User: The target is a GNAT family protein from Actinomycetes.

Target sequence: MKDFDSLRAWGGDLLRGEQVILRPVQPTDTSALAAWWNDTGEAILQQNRIAPRPTHHAESLFDSWSSNDSPGGFGYAIEDHQENLVGHVTLWGLALPARIGTLGIVIGPEYQDQGYGKDAMTIALRLAFEEMGAHKVELQVWEYNTRALGLYSSLGFVEEGRRRAAVFHQSRFYDQVQLGMLQEEYAAGRED

Starting binder: GKVTVTLGDLTVTVQLNMQDQVAVEVRNADGEVASPADGQEVSLDADVVVTLDADSHEITIRDGDRTRVLEVPDEALVDPDKQHDYKVYDVN

Folding the sequences together gives this model.
């Protein structure tokens, strides 16, 4: 039986992790987010090509990813305990009949390697599986992004395949790694 | 940047995801959602079928006997001043 106090506590804690919280994007966030998105050293780790945009176009992308006006996804700023903006996390594409959502995350360069990404992803997975009813969560990672691959493996994501030679940099092609997590795999990891 | 279009009782949202790919969401009046991948045909309700052609940025919506195509140019997805620069055509 669900009781009033336990569900109220669930709602109050839903977007809170050990090191970070997820919160709505504020107007003051978007310039930092756009700068991170346009940083070519970061863009090569995530985007299909290195093509920085005018600042207000990049800000508009984060605005659209953060509107939270659809049951098929979400977008949140990631904030640490000192109220610093440290990144952004989004889920999209959660839809009938398969209920598969895709995650994306950006952590500002000065905030990387501090556990913030893992904590934010833990919150996002809980939201996707336990509140939104996802059957599966997927993501894609360029094969040379070994930090992201290590993070996702540590969270329990499973490699499902590769899009071979899917991106071109410095006269070489690289694979895109496909990773996924099923609801039952998520649930098994939480029961221990 | 996203483009939002109302087609009858359907709300169609088109945007770029964080992988710089075109993503589509079609929502009906009951709140049910379809989100086809490139080339995928997805049904919503008994009579609504949605497909995405990611190369041409075309979303085809068949609703009973009526078929409409939504064309979304690249600039509509990134430039906040051009989110209205889409086109909708009837096919039949």

Advisor: All structures and binding changes here come from computational prediction, not from lab measurement.

User: The first candidate is Q15H/L16A. In the binder's second strand, Gln15 grazes target Ser64 and Trp65, while Leu16 packs against target Leu61 and hydrogen-bonds through its backbone to Trp65. What happens?

Advisor: Predicted affinity falls sharply, and no reliable binding pose emerges. Alanine may remove useful nonpolar bulk, but the histidine could equally be responsible.

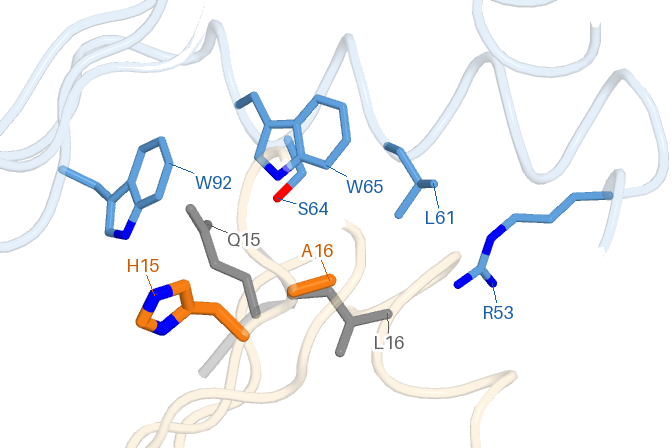
L16A and Q15H near target Leu61, Ser64 and Trp65, with old side chains gray, new ones orange and target residues blue. Here and below, any dashes link polar atoms that lie close in one sampled model; only those that persist from model to model count as bonds in the text.

User: What about L16M/E25Y/E32S/D79L? Besides Leu16, this changes binder Glu25, which hydrogen-bonds to target Ser70, Glu32, which has no steady partner, and Asp79, which rests against target His57.

Advisor: This is a far poorer predicted binder, with no dependable placement. Losing the polar partners of Ser70 and His57 may contribute.

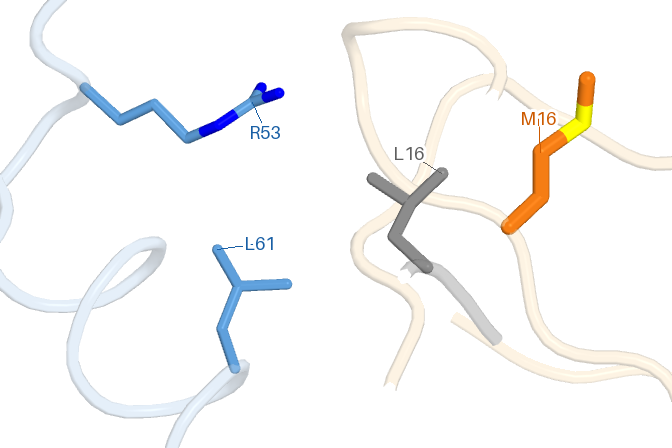
L16M near target Arg53 and Leu61, overlaid on the earlier pose.

User: And Q19N/T51R? Binder Gln19, in a loop, makes a backbone hydrogen bond to target Asn48. Binder Thr51, on a strand, has no lasting contact.

Advisor: The modelled interaction gets stronger, making this the best design so far. Asn19 packs against target Trp92 and hydrogen-bonds to Gln140, and binder Pro80 gains contact with target His57. The shorter amide plausibly fits better, since Arg51 finds no steady partner, though neither mutation is tested alone.

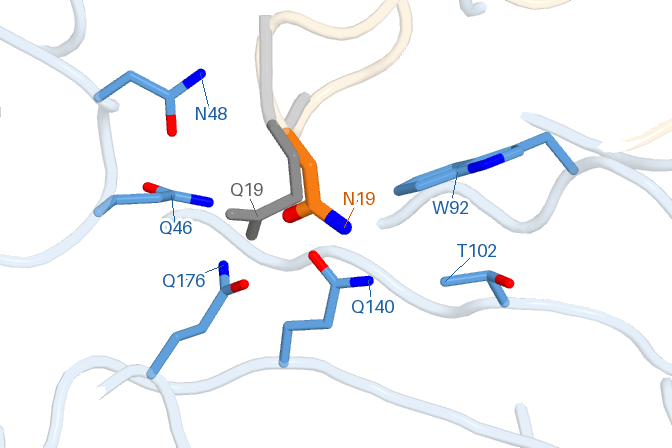
Q19N among target Asn48, Trp92 and Gln140.

User: On that background, what does D20E do? Asp20, in the binder's third strand, touches target Asn48 and forms a salt bridge with Arg53.

Advisor: Predicted affinity rises, so this becomes the best design so far. Glu20 gives up the salt bridge but packs against target Trp37, Gln47 and Asn48, hydrogen-bonding to the Asn48 backbone. Its extra reach seems to outweigh both that loss and the contacts shed by binder Val33 and Ser35.

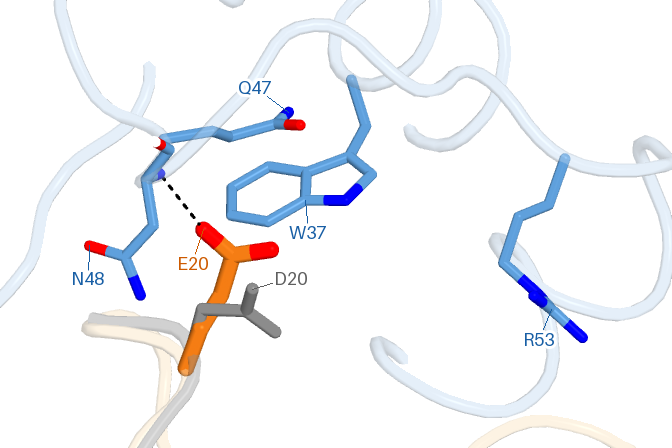
D20E with target Trp37, Gln47, Asn48 and Arg53.

User: Next is E20G/R27E/V78S/P80I. Along with Glu20, it replaces binder Arg27, which hydrogen-bonds to the backbone of target Asp69, helix residue Val78, which lies against target Arg53, and loop residue Pro80, which touches target His56, His57 and Ser60.

Advisor: These mutations are predicted to destabilize the complex greatly. Gly20 only brushes Asn48, Glu27 loses its partner, Ile80 keeps just Ser60, and binder Gly1 loses its bonds to Ser60. A new hydrogen bond from Ser78 to Arg53 apparently cannot compensate.

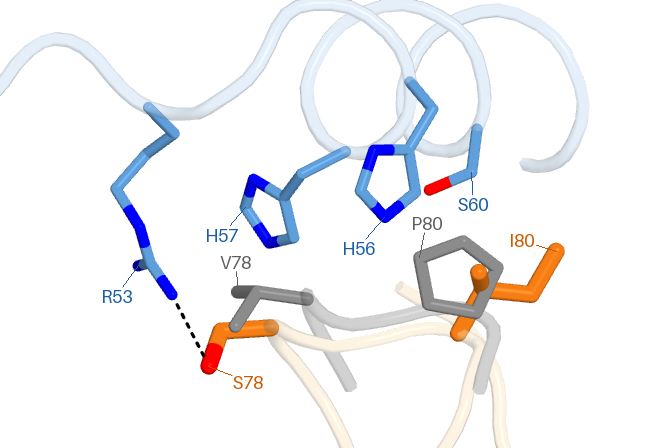
P80I and V78S near target Arg53, His56, His57 and Ser60.

User: How does G1F/K2R/M18A/R27L fare? Binder Gly1 makes backbone hydrogen bonds to target Ser60, and Lys2 touches target Ser64, hydrogen-bonds to Ser67 and pairs with Asp69. Binder Met18 nestles among target Trp37, Trp65, Thr90, Trp92, Gly104, Ile105 and Val106. Arg27 changes too.

Advisor: The modelled interaction is much weaker, with no credible pose. Alanine would leave Met18's largely nonpolar pocket empty, a likely cost, although the other mutations also alter contact residues.

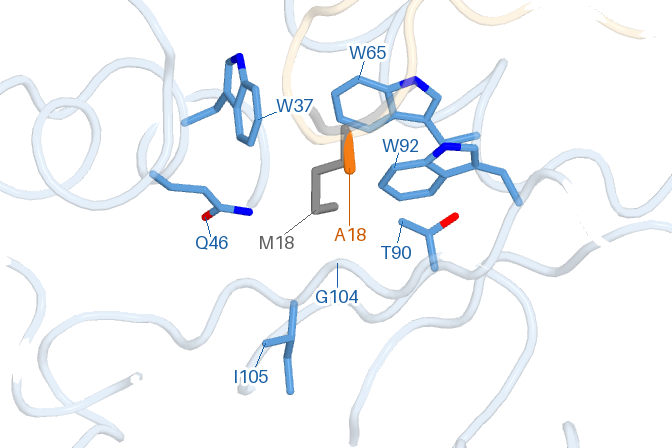
M18A among target Trp37, Trp65, Thr90 and Trp92.

User: What about G1A/A23E? Gly1 holds target Ser60, while Ala23, in the binder's third strand, currently has no steady contact.

Advisor: Predicted affinity is about the same, so neither is kept. Ala1 makes backbone hydrogen bonds to target Ser60 and Ser64, binder Lys2 adds one to Ser64, and Glu23 lies against target Trp92. The added contacts bring no evident gain.

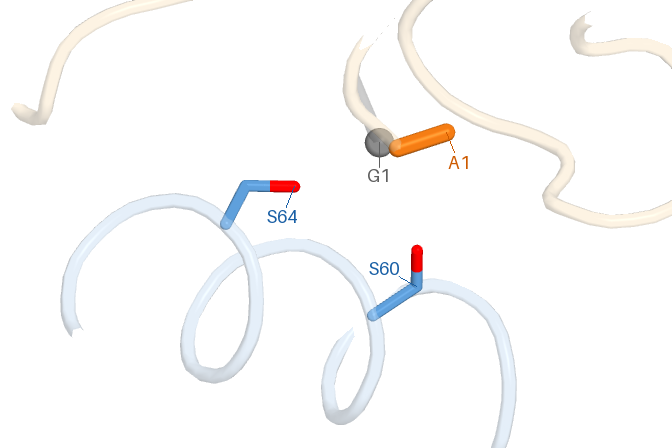
G1A beside target Ser60 and Ser64.

User: And G1A alone, at that same Ser60 contact?

Advisor: The complex is predicted to be about as stable, and the best design so far stands. Ala1 retains a backbone hydrogen bond to Ser60, probably because that contact needs no particular side chain.

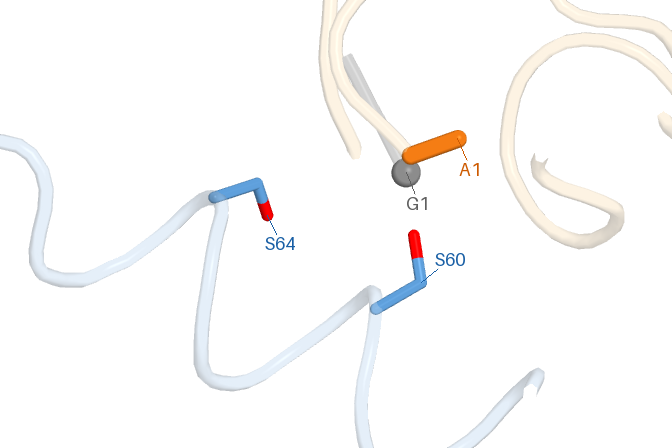
G1A with target Ser60 and Ser64.

User: E20Q/D79E changes binder Glu20, next to target Trp37, Gln47 and Asn48, and binder Asp79, which now hydrogen-bonds to target His57. What follows?

Advisor: Predicted affinity falls. Gln20 keeps Trp37 and Gln47 but loses Asn48, as does the backbone of binder Asn19. Glu79 touches His57 without the hydrogen bond. Even conservative swaps seem to upset this polar geometry, though either could be the cause.

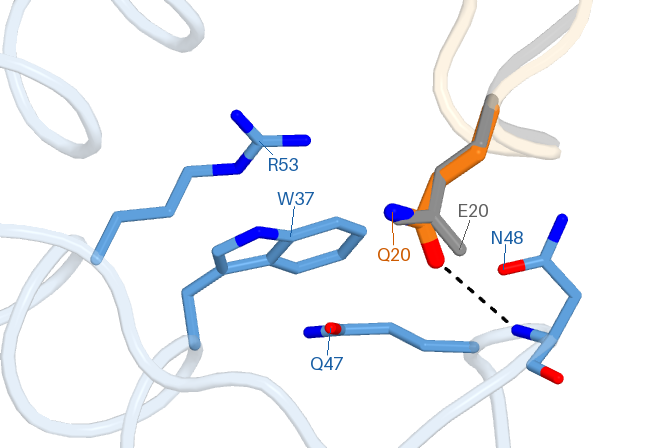
E20Q near target Trp37, Gln47 and Asn48.

User: Consider N17D/Q21R/L77M/P80A. Binder Asn17 packs against target Trp92, Gln21 and Leu77 skim target Gln140 and Leu61 respectively, and Pro80 sits against His56, His57 and Ser60.

Advisor: It is a much poorer predicted binder. Asp17 and Met77 keep the old contacts, but Arg21 puts positive charge near target Arg163, and Ala80 only grazes Ser60. Binder Glu20 and Arg27 also lose contacts. Repulsion and lost packing are both plausible causes.

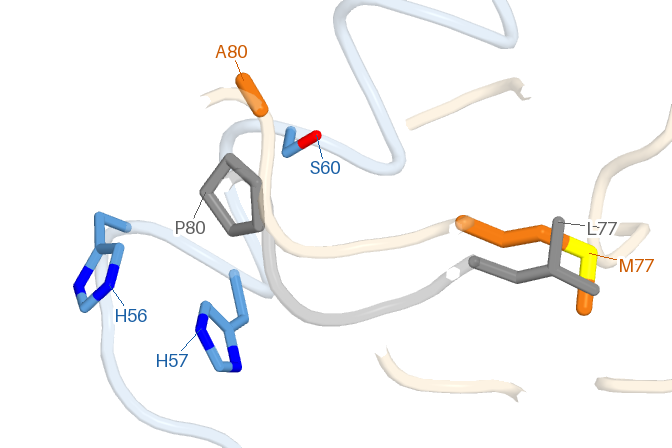
P80A and L77M near target His56, His57 and Ser60.

User: What does E20H/D81Q do? Glu20 hydrogen-bonds to target Asn48, and the binder's loop residue Asp81 lightly touches target His56.

Advisor: The modelled interaction weakens greatly. His20 packs against target Asn48 and Trp142, abandoning Trp37, Gln47 and the hydrogen bond, while Gln81 has no steady partner. Binder Asn19 and Arg27 lose hydrogen bonds too. A rigid ring may fit poorly where flexible glutamate sat.

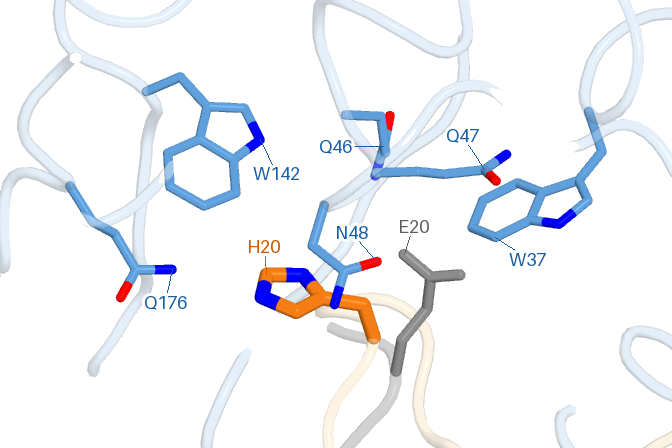
E20H near target Trp37, Gln47, Asn48 and Trp142.

User: And Q21L/E25M/L77E/P80A? Binder Gln21 and Leu77 make only glancing contacts, Glu25 bonds to target Ser70, and Pro80 meets target His56, His57 and Ser60.

Advisor: Predicted affinity drops steeply, and the pose is uncertain. Methionine is a poor hydrogen-bond partner and alanine lacks proline's ring, either of which could matter.

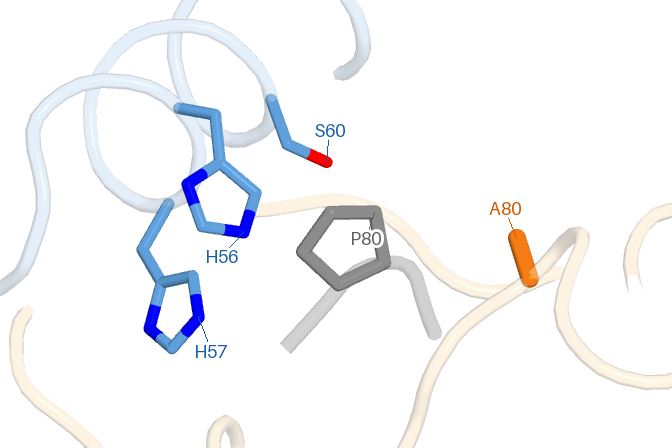
P80A by target His56, His57 and Ser60, overlaid on the earlier pose.

User: K2A/M18Q/E20S/R27A changes binder Lys2 and Arg27, both engaging target Asp69, Met18 in its pocket, and Glu20 at target Asn48. How does it do?

Advisor: It is predicted to destabilize the complex severely, leaving no trustworthy pose. Shortening the charged side chains probably removes their polar bonds, and glutamine may be too polar for the pocket.

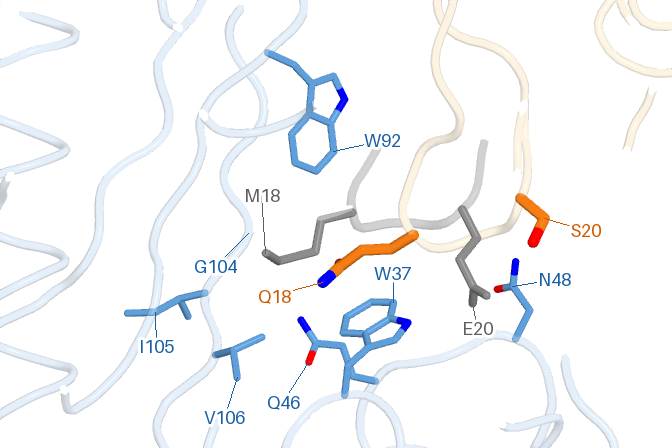
M18Q and E20S near target Trp37, Asn48 and Trp92, overlaid on the earlier pose.

User: What about G1S/E25S/V78A/Q83M? Binder Gly1 bonds to target Ser60 and Gln83 grazes it, Glu25 bonds to target Ser70, and Val78 rests on target Arg53.

Advisor: This is a poorer predicted binder. Ser1 adds a hydrogen bond to Ser60, but Ser25 and Met83 have no steady contacts, and Ala78 trades Arg53 packing for a backbone bond to target His57. The shorter side chains at 25 and 78 may fail to reach their partners.

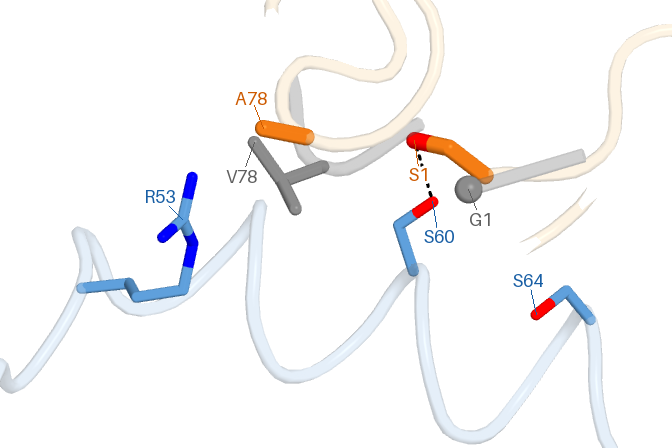
G1S and V78A near target Arg53, Ser60 and Ser64.

User: And D79Q/P80Q, in the binder loop facing target His56, His57 and Ser60?

Advisor: Predicted affinity falls a long way. Gln79 touches His57 without hydrogen-bonding, and Gln80 only skims His56 and Ser60. Aspartate's short carboxylate and proline's rigid ring probably suit this helix surface better.

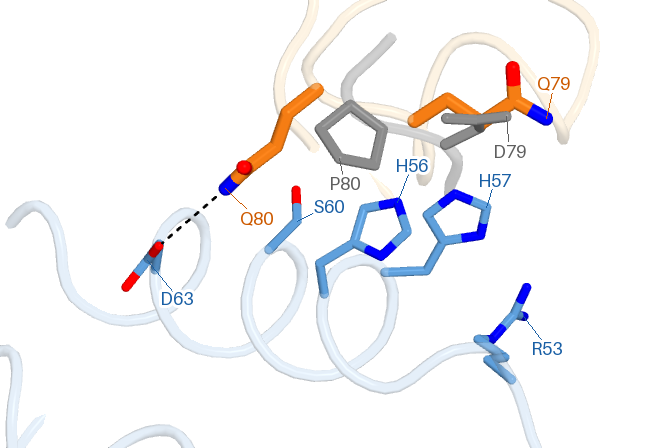
P80Q and D79Q near target His56, His57 and Ser60.

User: What does L16F do? Binder Leu16's steady contact is now its backbone hydrogen bond to target Trp65.

Advisor: The modelled interaction is essentially unchanged, and the mutation is not kept. Phe16 makes the same bond, so the ring seems tolerated without adding anything.

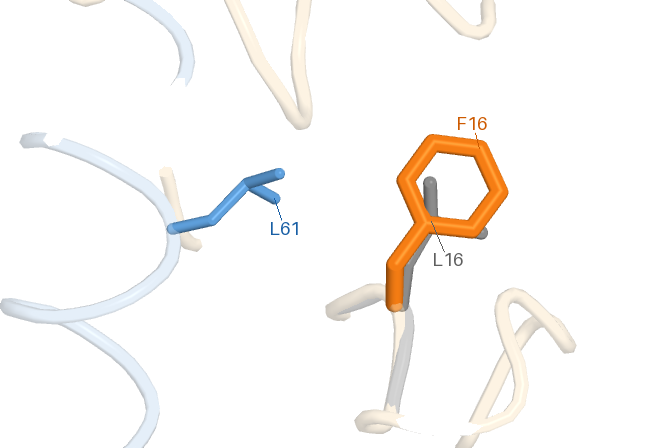
L16F beside target Leu61.

User: Next is K2L/Q21F/E25Q/D79F. Binder Lys2 engages target Ser64, Ser67 and Asp69, Gln21 brushes target Gln140, and Glu25 and Asp79 bond to target Ser70 and His57.

Advisor: The result is a far poorer predicted binder that lacks a reliable pose. Leucine and phenylalanine cannot make the side-chain bonds of Lys2 and Asp79, which may be part of the reason.

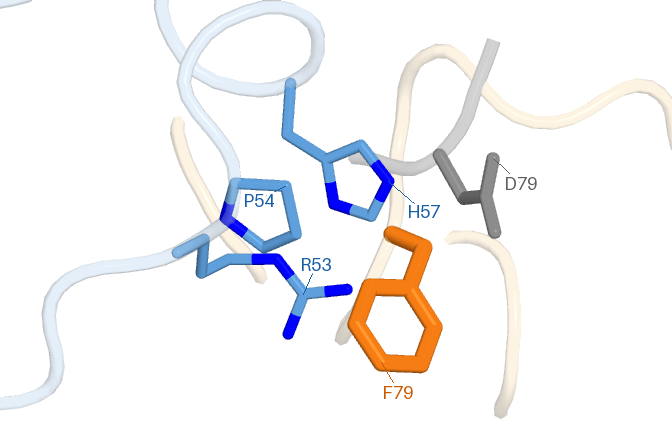
D79F near target Arg53, Pro54 and His57, overlaid on the earlier pose.

User: How about G1A/Q15M/A23E/V78L? Binder Gly1 bonds to target Ser60, Gln15 grazes target Ser64 and Trp65, Ala23 has no steady partner, and Val78 touches target Arg53.

Advisor: Together they are predicted to stabilize the complex, and all are kept. Ala1 holds Ser60, Met15 packs against Ser64, Glu23 packs against and hydrogen-bonds to target Trp92, and Leu78 stays on Arg53. Binder Glu20 gains another bond to target Asn48 but leaves Trp37, while Asn19's bond to target Gln140 becomes packing. Since G1A/A23E made little difference earlier, nonpolar packing by Met15 or Leu78 may be responsible, alone or in combination with the others.

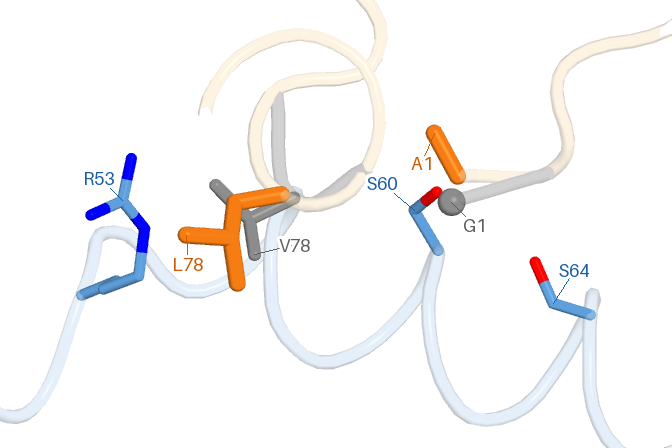
G1A and V78L near target Arg53, Ser60 and Ser64.

User: Which design is best overall?

Advisor: That last candidate, a far better predicted binder than the start, with a confidently modelled interface. It carries G1A/Q15M/Q19N/D20E/A23E/T51R/V78L.

Final binder: AKVTVTLGDLTVTVMLNMNEQVEVEVRNADGEVASPADGQEVSLDADVVVRLDADSHEITIRDGDRTRVLEVPDEALLDPDKQHDYKVYDVN

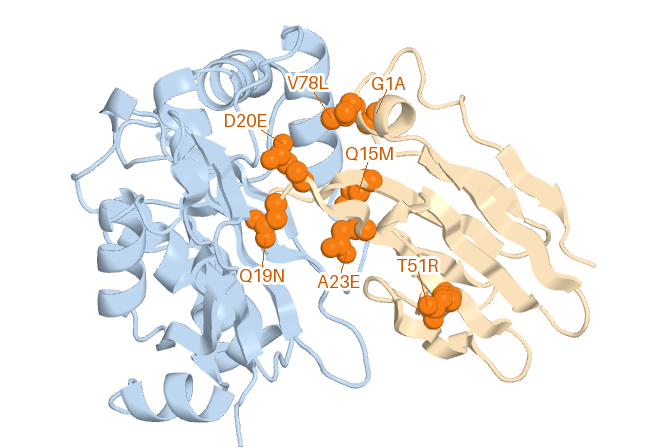
The final complex, with the target pale blue, the binder pale orange and side chains that differ from the start as orange spheres.

User: What does this target want from a binder?

Advisor: The predictions favor a flexible, nonpolar methionine at binder position 18, filling the pocket lined by target Trp37, Trp65, Trp92 and Val106. Beside it, they favor asparagine at 19 against target Trp92 and Gln140, and glutamate at 20 reaching target Gln47 and Asn48. Only that glutamate's benefit is shown by a single mutation.

Around this core, they favor keeping binder Lys2, Glu25 and Arg27 as polar partners for the target loop from Ser67 to Ser70, and binder Asp79 and Pro80 against the target helix bearing His56, His57 and Ser60. Binder Glu75 pairs with target Arg53. Methionine at 15 and leucine at 78 suit the surfaces of target Ser64 and Arg53. Positions 1 and 16 bond through their backbones, accepting glycine or alanine and leucine or phenylalanine respectively.

The predictions argue against small or polar residues at 18, replacing Glu20, Asp79 or Pro80, stripping the charges at 2, 25 and 27, and placing positive charge at 21 near target Arg163. These cautions come from combined mutations, so each position's share remains uncertain.